Side-chain changes in a nanobody designed against a probable subtilase-type protease inhibitor

The binder covers a surface of this probable subtilase-type protease inhibitor formed by several strands, a short stretch of helix and neighbouring loops, including the end of the chain. Everything said here about structures and binding comes from computational prediction, and none of it has been measured.

Target sequence: MLRRSAAISAATLLCLAGAAGTAEAGSTSLYAPSAVVLSVGKGTDSGAFTVLRAATLSCMPGPSGTHPAPKAACAELKAGFAGGGFEGLLASPNPDRACPQHFDPVTVTLDGVWEGTRTSWQYTFSNACVMGVTLNGGEAFAF

Starting nanobody (VHH): QVQLQESGGGLVQPGGSLRLSCAASGTTISINLMGWYRQAPGKERELVASISFFGFLRYAESVEGRFTISRDNVKNTLYLQMNSLKPEDTAMYYCRDWDTDSWGQGTQVTVSS

In silico complex, binder last:
């Protein structure tokens, strides 16, 4: 009896697809929201991770949130966003600063919505000195 | 109950140096986001420099390379070393603790032209 449901399902699927399409088109805002929770903590992205500091940041609508500098943080995140992530924040490390090589990992996280898309991004540094060198005075995680 | 007390301001010639201090009580600056703001007459208060929990340093573009923020966790004191001072650095300088949303009373820095 696997054969009995195929024809009715096709017609129902078209109606659901049309409703989903009209809901997306009809309710789509003129701006895509960008609102995230940023965190900094000890540990790795795949292991034990203890959040030590966190801030909320709304960039659209915004800039606002508990972040100490929402305007500058939003500008930095916008400039650093590429390919579905925030690797642009890592692109300009300080070439003049050396760090010790011990492993005491620090992880930054970003979770929420960015430009209308659910977004989860994180990066682990081998220690706090490496985090400082790599982020190079960046605003987003300087809380 | 939180107290932030600035000192070290004064009158200095262009190209000179000053070191501001912010002695803190009722808060632990080693774990807080701490910073310096300044306000010139008729202008908005602006961030000059900050130091985060993990020791991240941030500077306003106008002072980068000339000013250095630091802290002494034993003395619970925040510092701003200001070098190569310019007349446009003339302002009241305020210490801030973001974690407690606390401000000092300010210390005047005047750079004579």
């Amino acid at each position: 009896m696997l054969r009995r449901s195929a024809a009715i399902s096709a017609a129902t699927l078209l109606c659901l697809a049309g409703a989903a399409g009209t809901a997306e088109a009809g309710s789509t805002s003129l701006y895509a929201p960008s609102a995230v929770v940023l965190s900094v903590g000890k540990g790795t992205d795949s292991g034990a991770f203890t959040v030590l500091r966190a801030a909320t940041l709304s960039c659209m609508p915004g800039p606002s949130g508990t972040h100490p500098a929402p305007k500058a943080a939003c500008a930095e995140l916008k400039a650093g966003f590429a390919g579905g992530g925030f690797e642009g924040l890592l692109a300009s490390p300080n070439p003049d600063r050396a760090c010790p090589q011990h492993f005491d990992p620090v992880t930054v996280t970003l979770d929420g919505v960015w430009e209308g898309t659910r977004t989860s991004w994180q990066y682990t540094f081998s220690n706090a000195c490496v985090m400082g060198v790599t982020l190079n005075g960046g605003e987003a995680f300087a809380f | 109950q939180v107290q932030l007390q600035e000192s070290g301001g004064g009158l200095v010639q262009p190209g000179g140096s000053l070191r501001l201090s912010c002695a803190a009580s009722g808060t632990t600056i080693s774990i807080n986001l701490m910073g310096w703001y300044r306000q010139a007459p008729g202008k908005e208060r602006e961030l000059v420099a900050s130091i985060s929990f993990f020791g991240f340093l941030r500077y306003a573009e106008s002072v980068e390379g000339r000013f250095t923020i630091s802290r002494d966790n034993v003395k619970n004191t925040l510092y701003l070393q200001m070098n190569s001072l310019k007349p446009e650095d003339t302002a009241m300088y305020y210490c801030r603790d973001w974690d407690t949303d606390s401000w000092g009373q300010g210390t005047q820095v005047t750079v004579s032209s």

Numbering is sequential along each chain and follows no antibody scheme. All mutations are in the binder. Each trial is made from, and compared with, the best design so far, called the reference.

Trial 1 combines Ile31→Ala in CDR1 with Phe56→Leu in CDR2. The backbone of Ile31 hydrogen-bonds to target Arg53, while Phe56 lies against target Met131, Gly132, Leu135, Phe141 and Ala142. The takeaway for this pair is that predicted binding improves. Ala31 keeps the backbone bond, and Leu56 retains only Met131 and Ala142. These contacts do not explain the gain, and neither mutation can be credited alone. Both enter the reference.

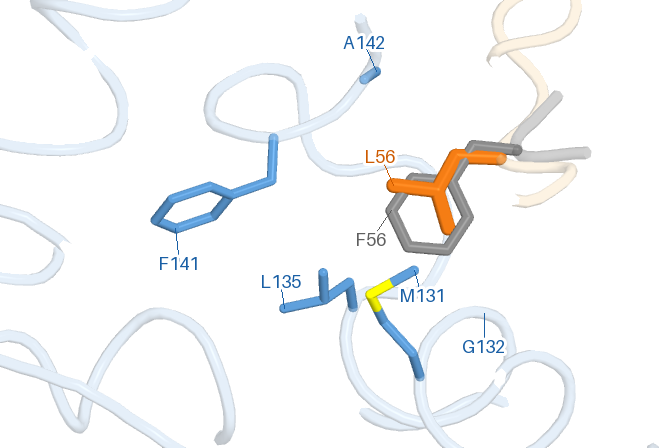
Phe56→Leu beside target Met131, Gly132, Leu135, Phe141 and Ala142, with the old side chain gray, the new one orange and target residues blue. Only one of the repeated predictions is pictured each time, with dashes for its possible hydrogen bonds; only those that persist from model to model count as bonds in the text.

Trial 2 makes Phe54→Ile in CDR2, where the ring meets target Val40, Gly41, Lys42, Leu52, Val106 and Met131. Introducing it is predicted to lower binding. The variant cannot be placed reliably on the target. Isoleucine is also hydrophobic, but its shorter, branched side chain probably cannot span this broad patch.

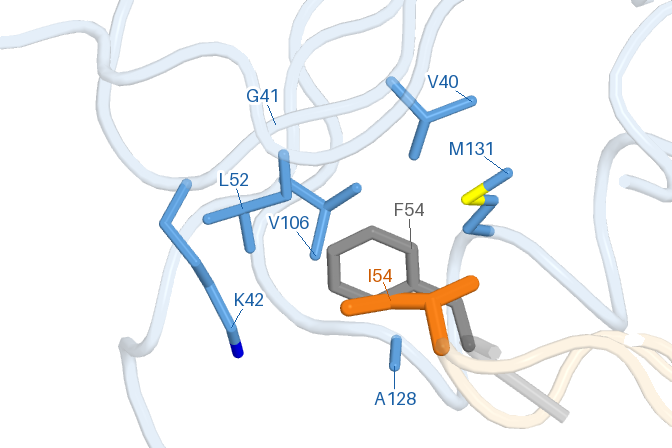
Phe54→Ile among target Val40, Gly41, Lys42, Leu52, Val106, Ala128 and Met131.

Trial 3 tests Phe53→Asp, replacing a CDR2 ring that rests on target Leu52 and Arg53. The result is a steep decline in predicted binding, and the docking becomes uncertain. Although aspartate could in principle pair with the arginine, this site seems to need nonpolar surface against the leucine and the arginine's aliphatic stem.

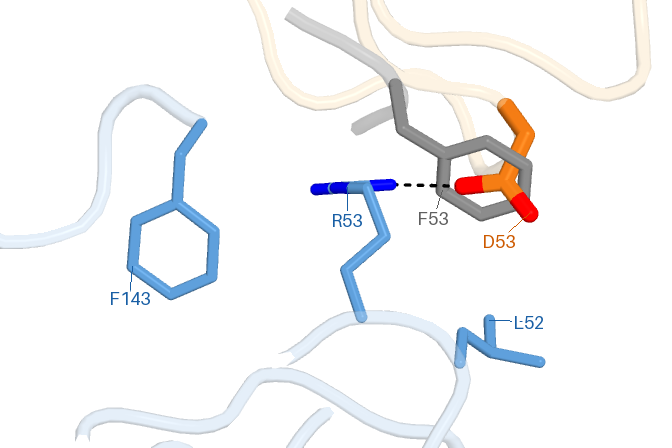
Phe53→Asp with target Leu52, Arg53 and Phe143.

Trial 4 pairs Leu56→Pro with Leu57→Ile in CDR2. Leu56 contacts target Met131 and Ala142, and Leu57 only grazes target Gly137. Our calculations indicate that the pair strongly disfavors complex formation. No dependable binding mode emerges. Proline may distort the loop by restricting its backbone, though the effect of Ile57 cannot be separated out.

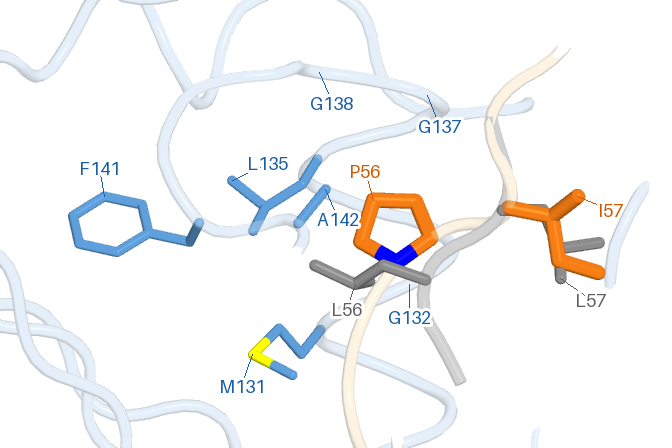
Leu56→Pro and Leu57→Ile, laid onto the earlier design's pose near target Met131, Gly132, Gly137 and Ala142.

Trial 5 introduces Ser52→Trp at a CDR2 position close against target Ala142 and Phe143. Its predicted effect on binding is to weaken it greatly. The model no longer settles on an arrangement of the two proteins, probably because an indole cannot fit where a serine sits against the end of the target chain.

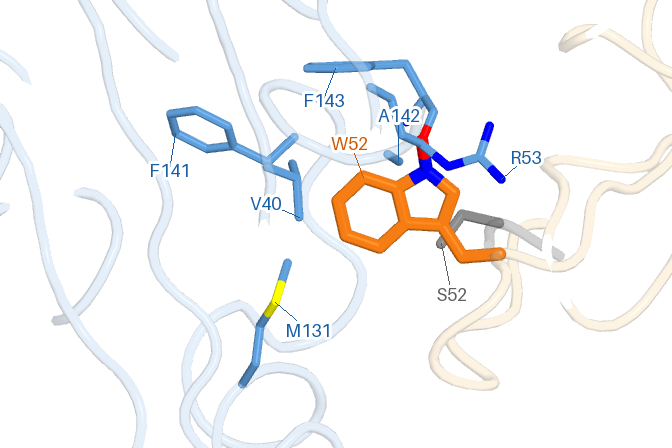
Ser52→Trp with target Val40, Arg53, Met131 and Phe141 to Phe143.

Trial 6 makes Leu33→Phe in CDR1, where the leucine touches target Pro68 and Phe143. Here the takeaway is that modelled binding improves. Phe33 keeps both partners and adds Ala142. New hydrogen bonds join binder Tyr37 to the backbone of target Pro68, and the backbone of binder Phe53 to that of target Phe143. Binder Phe54 trades target Gly41 and Met131 for Ala128, and binder Ala31 loses its bond to target Arg53. The larger ring plausibly fills this nonpolar site better and reseats the binder. Phe33 is carried forward.

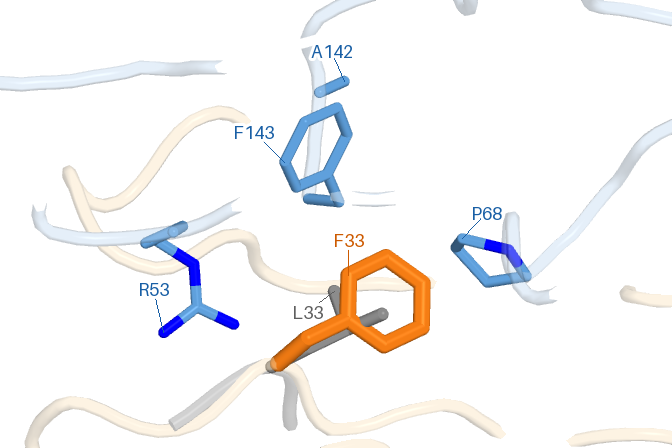
Leu33→Phe with target Arg53, Pro68, Ala142 and Phe143.

Trial 7 applies Phe33→His to the ring now lying against target Pro68, Ala142 and Phe143. Introducing histidine is expected to lower binding sharply. The complex is not modelled with any certainty. A smaller, polar ring is probably a poor match for these nonpolar neighbours.

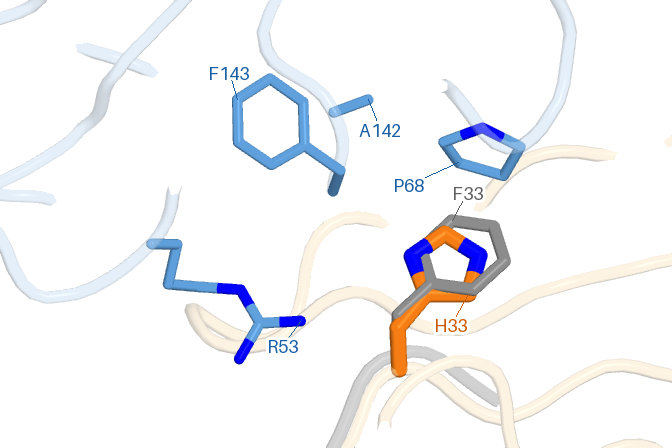
Phe33→His with target Arg53, Pro68, Ala142 and Phe143.

Trial 8 tests Arg58→Ile in CDR2, where the arginine lies along target Glu139 and forms a salt bridge with it. What follows is a large decline in predicted binding, with no trustworthy placement of the binder. Isoleucine has neither the charge nor the reach to engage the glutamate, which likely accounts for the loss.

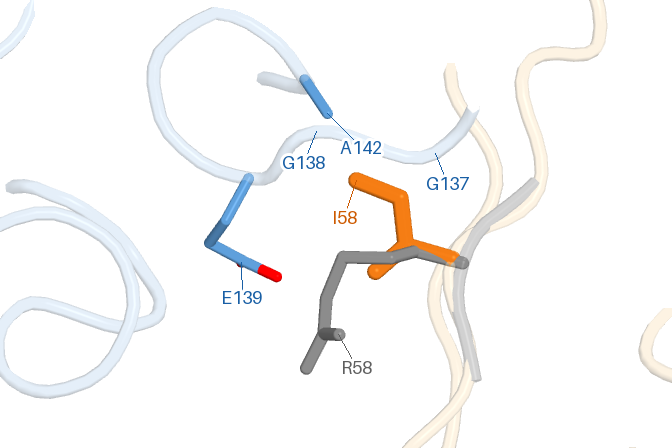
Arg58→Ile, laid onto the earlier design's pose near target Gly137, Gly138, Glu139 and Ala142.

Trial 9 makes Asp99→Gly in CDR3, whose aspartate forms a salt bridge with target Arg53. The calculations indicate that this heavily disfavors the complex. The binder's position is left unresolved. Glycine removes the charge pair and may also loosen the loop.

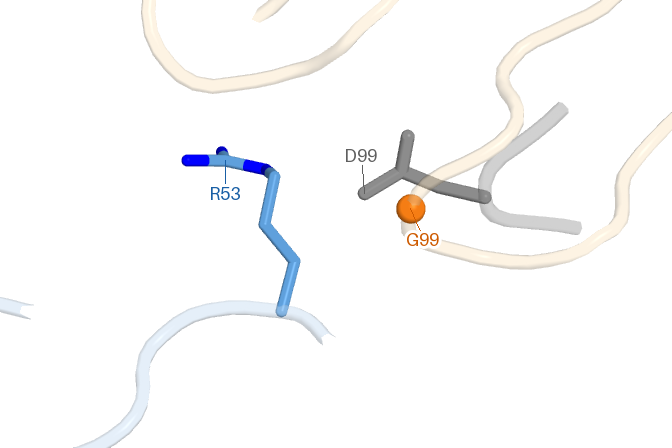
Asp99→Gly with target Arg53.

Trial 10 returns to the partner of target Glu139 with Arg58→Asn. What this does to predicted binding is weaken it severely. No convincing complex is obtained. Asparagine is polar but short and neutral, so together with Ile58 it suggests that a long, positively charged side chain is needed.

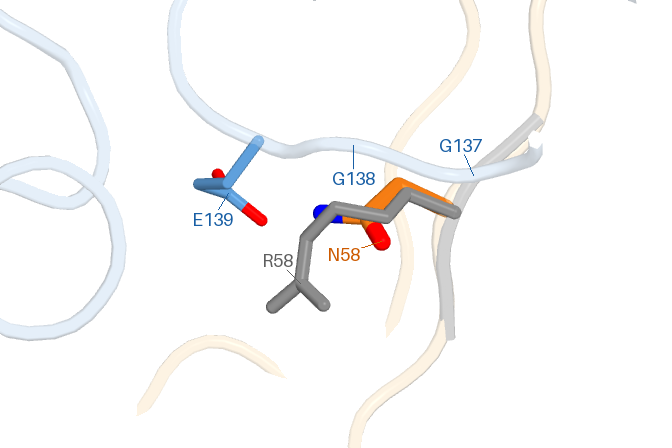
Arg58→Asn, laid onto the earlier design's pose near target Gly137, Gly138 and Glu139.

Trial 11 makes Phe33→Tyr, adding a hydroxyl to the ring that contacts target Pro68, Ala142 and Phe143. The takeaway is that predicted binding deteriorates markedly. Tyr33 touches the same residues, and binder Phe54 regains target Met131, but the hydrogen bonds from binder Tyr37 to target Pro68 and from binder Phe53 to target Phe143 disappear. The hydroxyl may be hard to accommodate, shifting the binder enough to break them.

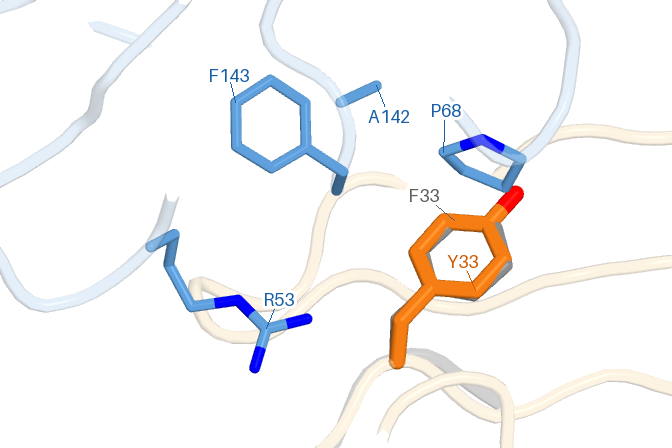
Phe33→Tyr with target Arg53, Pro68, Ala142 and Phe143.

Trial 12 combines Ser52→Leu and Phe53→Tyr. Binder Ser52 adjoins target Ala142 and Phe143, while binder Phe53 covers target Leu52 and Arg53 and shares a backbone hydrogen bond with Phe143. Introducing both is predicted to lower binding substantially. The docking is unreliable. Crowding by leucine would agree with the Trp52 result, but the new hydroxyl could also contribute.

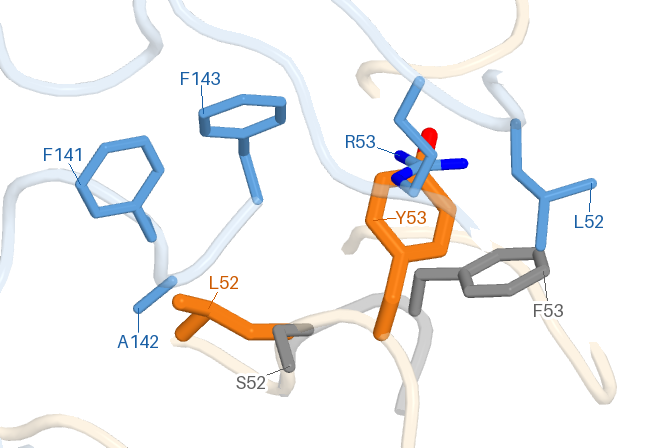
Ser52→Leu and Phe53→Tyr, laid onto the earlier design's pose near target Leu52, Arg53 and Phe141 to Phe143.

Trial 13 pairs Phe33→Lys with Arg58→Tyr, altering the contacts with target Pro68, Ala142 and Phe143 and the salt bridge to target Glu139. Together they bring a deep decline in computed binding, and no clear binding mode remains. One puts a charge in a nonpolar site and the other removes a charge from an ion pair, so either might suffice.

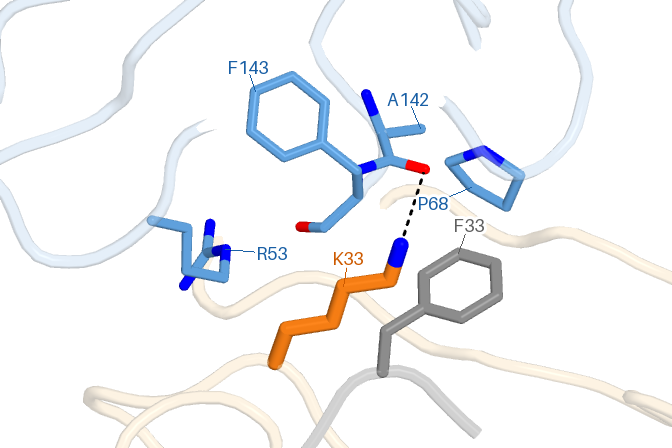
Phe33→Lys with target Arg53, Pro68, Ala142 and Phe143.

Trial 14 makes Phe53→Gln and Phe54→Arg. The first ring lies on target Leu52 and Arg53, and the second on target Val40, Lys42, Val106 and Ala128. Our calculations indicate that the pair strongly disfavors association. The model finds no well-defined complex. Polar side chains probably suit this largely hydrophobic patch poorly, and the arginine may be repelled by target Lys42, but the two effects are not separated.

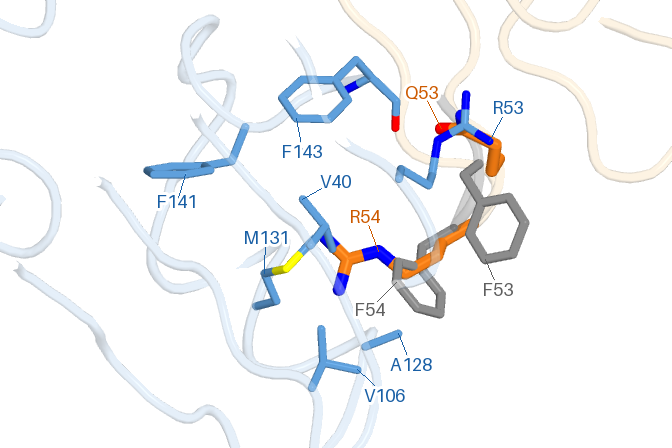
Phe53→Gln and Phe54→Arg, laid onto the earlier design's pose near target Val40, Arg53, Val106 and Ala128.

Trial 15 tests Ser52→Pro beside target Ala142 and Phe143. Its expected effect is to weaken binding considerably. The binder's orientation becomes uncertain. Proline is compact, but it lacks serine's hydroxyl and backbone NH, so the position may depend on loop geometry as well as size.

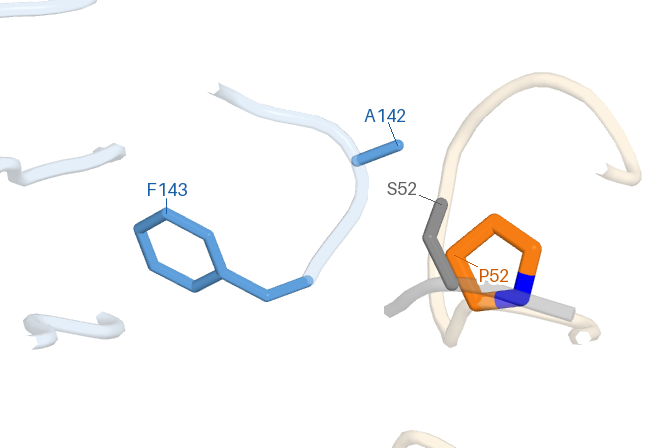
Ser52→Pro, laid onto the earlier design's pose near target Ala142 and Phe143.

Trial 16 makes Asp99→Ser at the salt bridge to target Arg53. The takeaway here is that modelled binding deteriorates badly, leaving no credible docking. Serine can form hydrogen bonds and is less flexible than glycine, so the similar outcomes point to the missing negative charge.

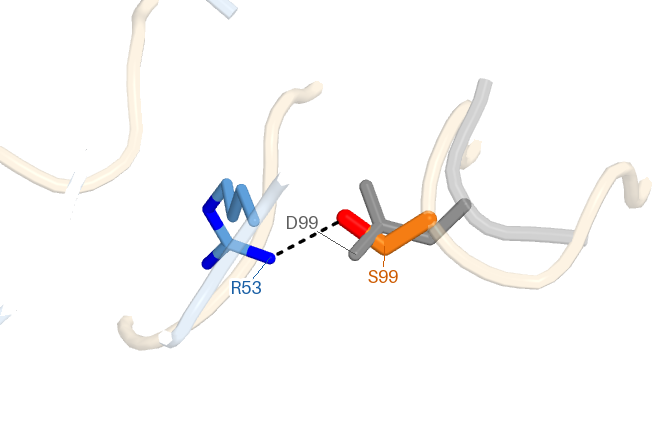
Asp99→Ser with target Arg53.

Trial 17 introduces Leu56→Trp, where the leucine now makes only glancing contact with target Met131, Gly132 and Ala142. The mutation is predicted to raise binding. Trp56 settles against Met131 and Gly132, while binder Ser52 loses target Phe143 and binder Phe54 loses target Lys42. Glycine leaves the helix surface open, and a broad indole plausibly covers it well. Size alone is not the rule, since Leu56 replaced phenylalanine in an earlier improved design. Trp56 joins the reference.

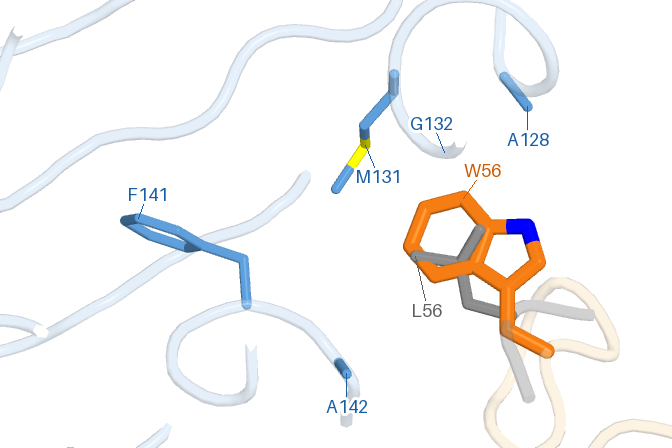
Leu56→Trp with target Ala128, Met131, Gly132, Phe141 and Ala142.

Trial 18 combines Thr27→Tyr in CDR1 with Asp99→Leu. Thr27 has no consistent contact with the target, whereas Asp99 pairs with target Arg53. The result is a pronounced decline in predicted binding, and the complex cannot be modelled reliably. Loss of the salt bridge would fit the glycine and serine variants, though the role of Tyr27 is unknown.

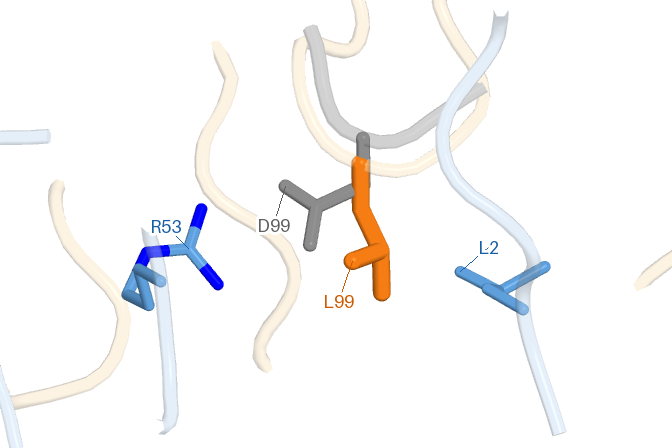
Asp99→Leu, laid onto the earlier design's pose near target Leu2 and Arg53.

The best design overall comes from trial 17 and differs from the start by Ile31→Ala, Leu33→Phe and Phe56→Trp. Its interface is modelled with confidence, and its predicted binding is far better than that of the starting nanobody.

Final sequence: QVQLQESGGGLVQPGGSLRLSCAASGTTISANFMGWYRQAPGKERELVASISFFGWLRYAESVEGRFTISRDNVKNTLYLQMNSLKPEDTAMYYCRDWDTDSWGQGTQVTVSS

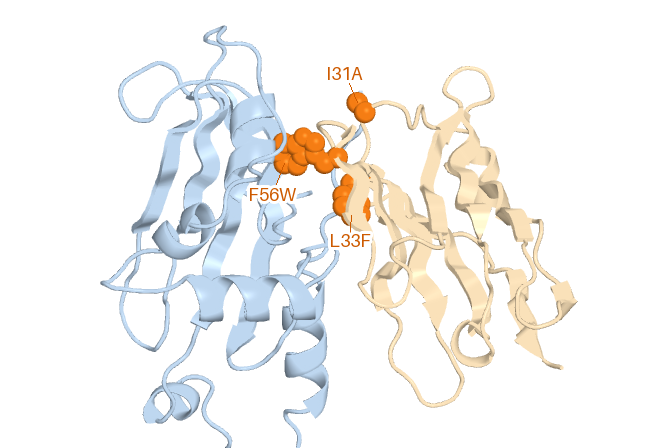
The whole final complex, with the target pale blue, the binder pale orange and side chains that differ from the start as orange spheres.

On this target, the predictions favor an aromatic core supported by salt bridges. Binder position 33 does best with phenylalanine against target Pro68, Ala142 and Phe143. Binder Phe53 covers target Leu52 and Arg53, and binder Phe54 covers target Val40, Val106 and Ala128. Binder position 56 accepts several hydrophobic residues, with tryptophan preferred over leucine against target Met131 and Gly132, while binder position 52 favors a small serine beside target Ala142.

The favored charges are binder Asp99 opposite target Arg53 and binder Arg58 opposite target Glu139, with that arginine also hydrogen-bonding to the backbone of target Gly137 and Gly138. Other binder residues contribute contacts but were never varied. Trp98 lies against target Arg53, Ala55, Pro68 and Phe143 and bonds to the backbone of Thr66, while in the framework Tyr37 bonds to the backbone of target Pro68 and Leu47 touches target Ala69.

The predictions argue against neutralizing either salt bridge, placing polar groups at binder position 33 (even a single hydroxyl), exchanging the rings at 53 and 54 for shorter or polar side chains, and putting bulk or proline at 52. Proline at 56 is also suspect, although it was tried only alongside another mutation.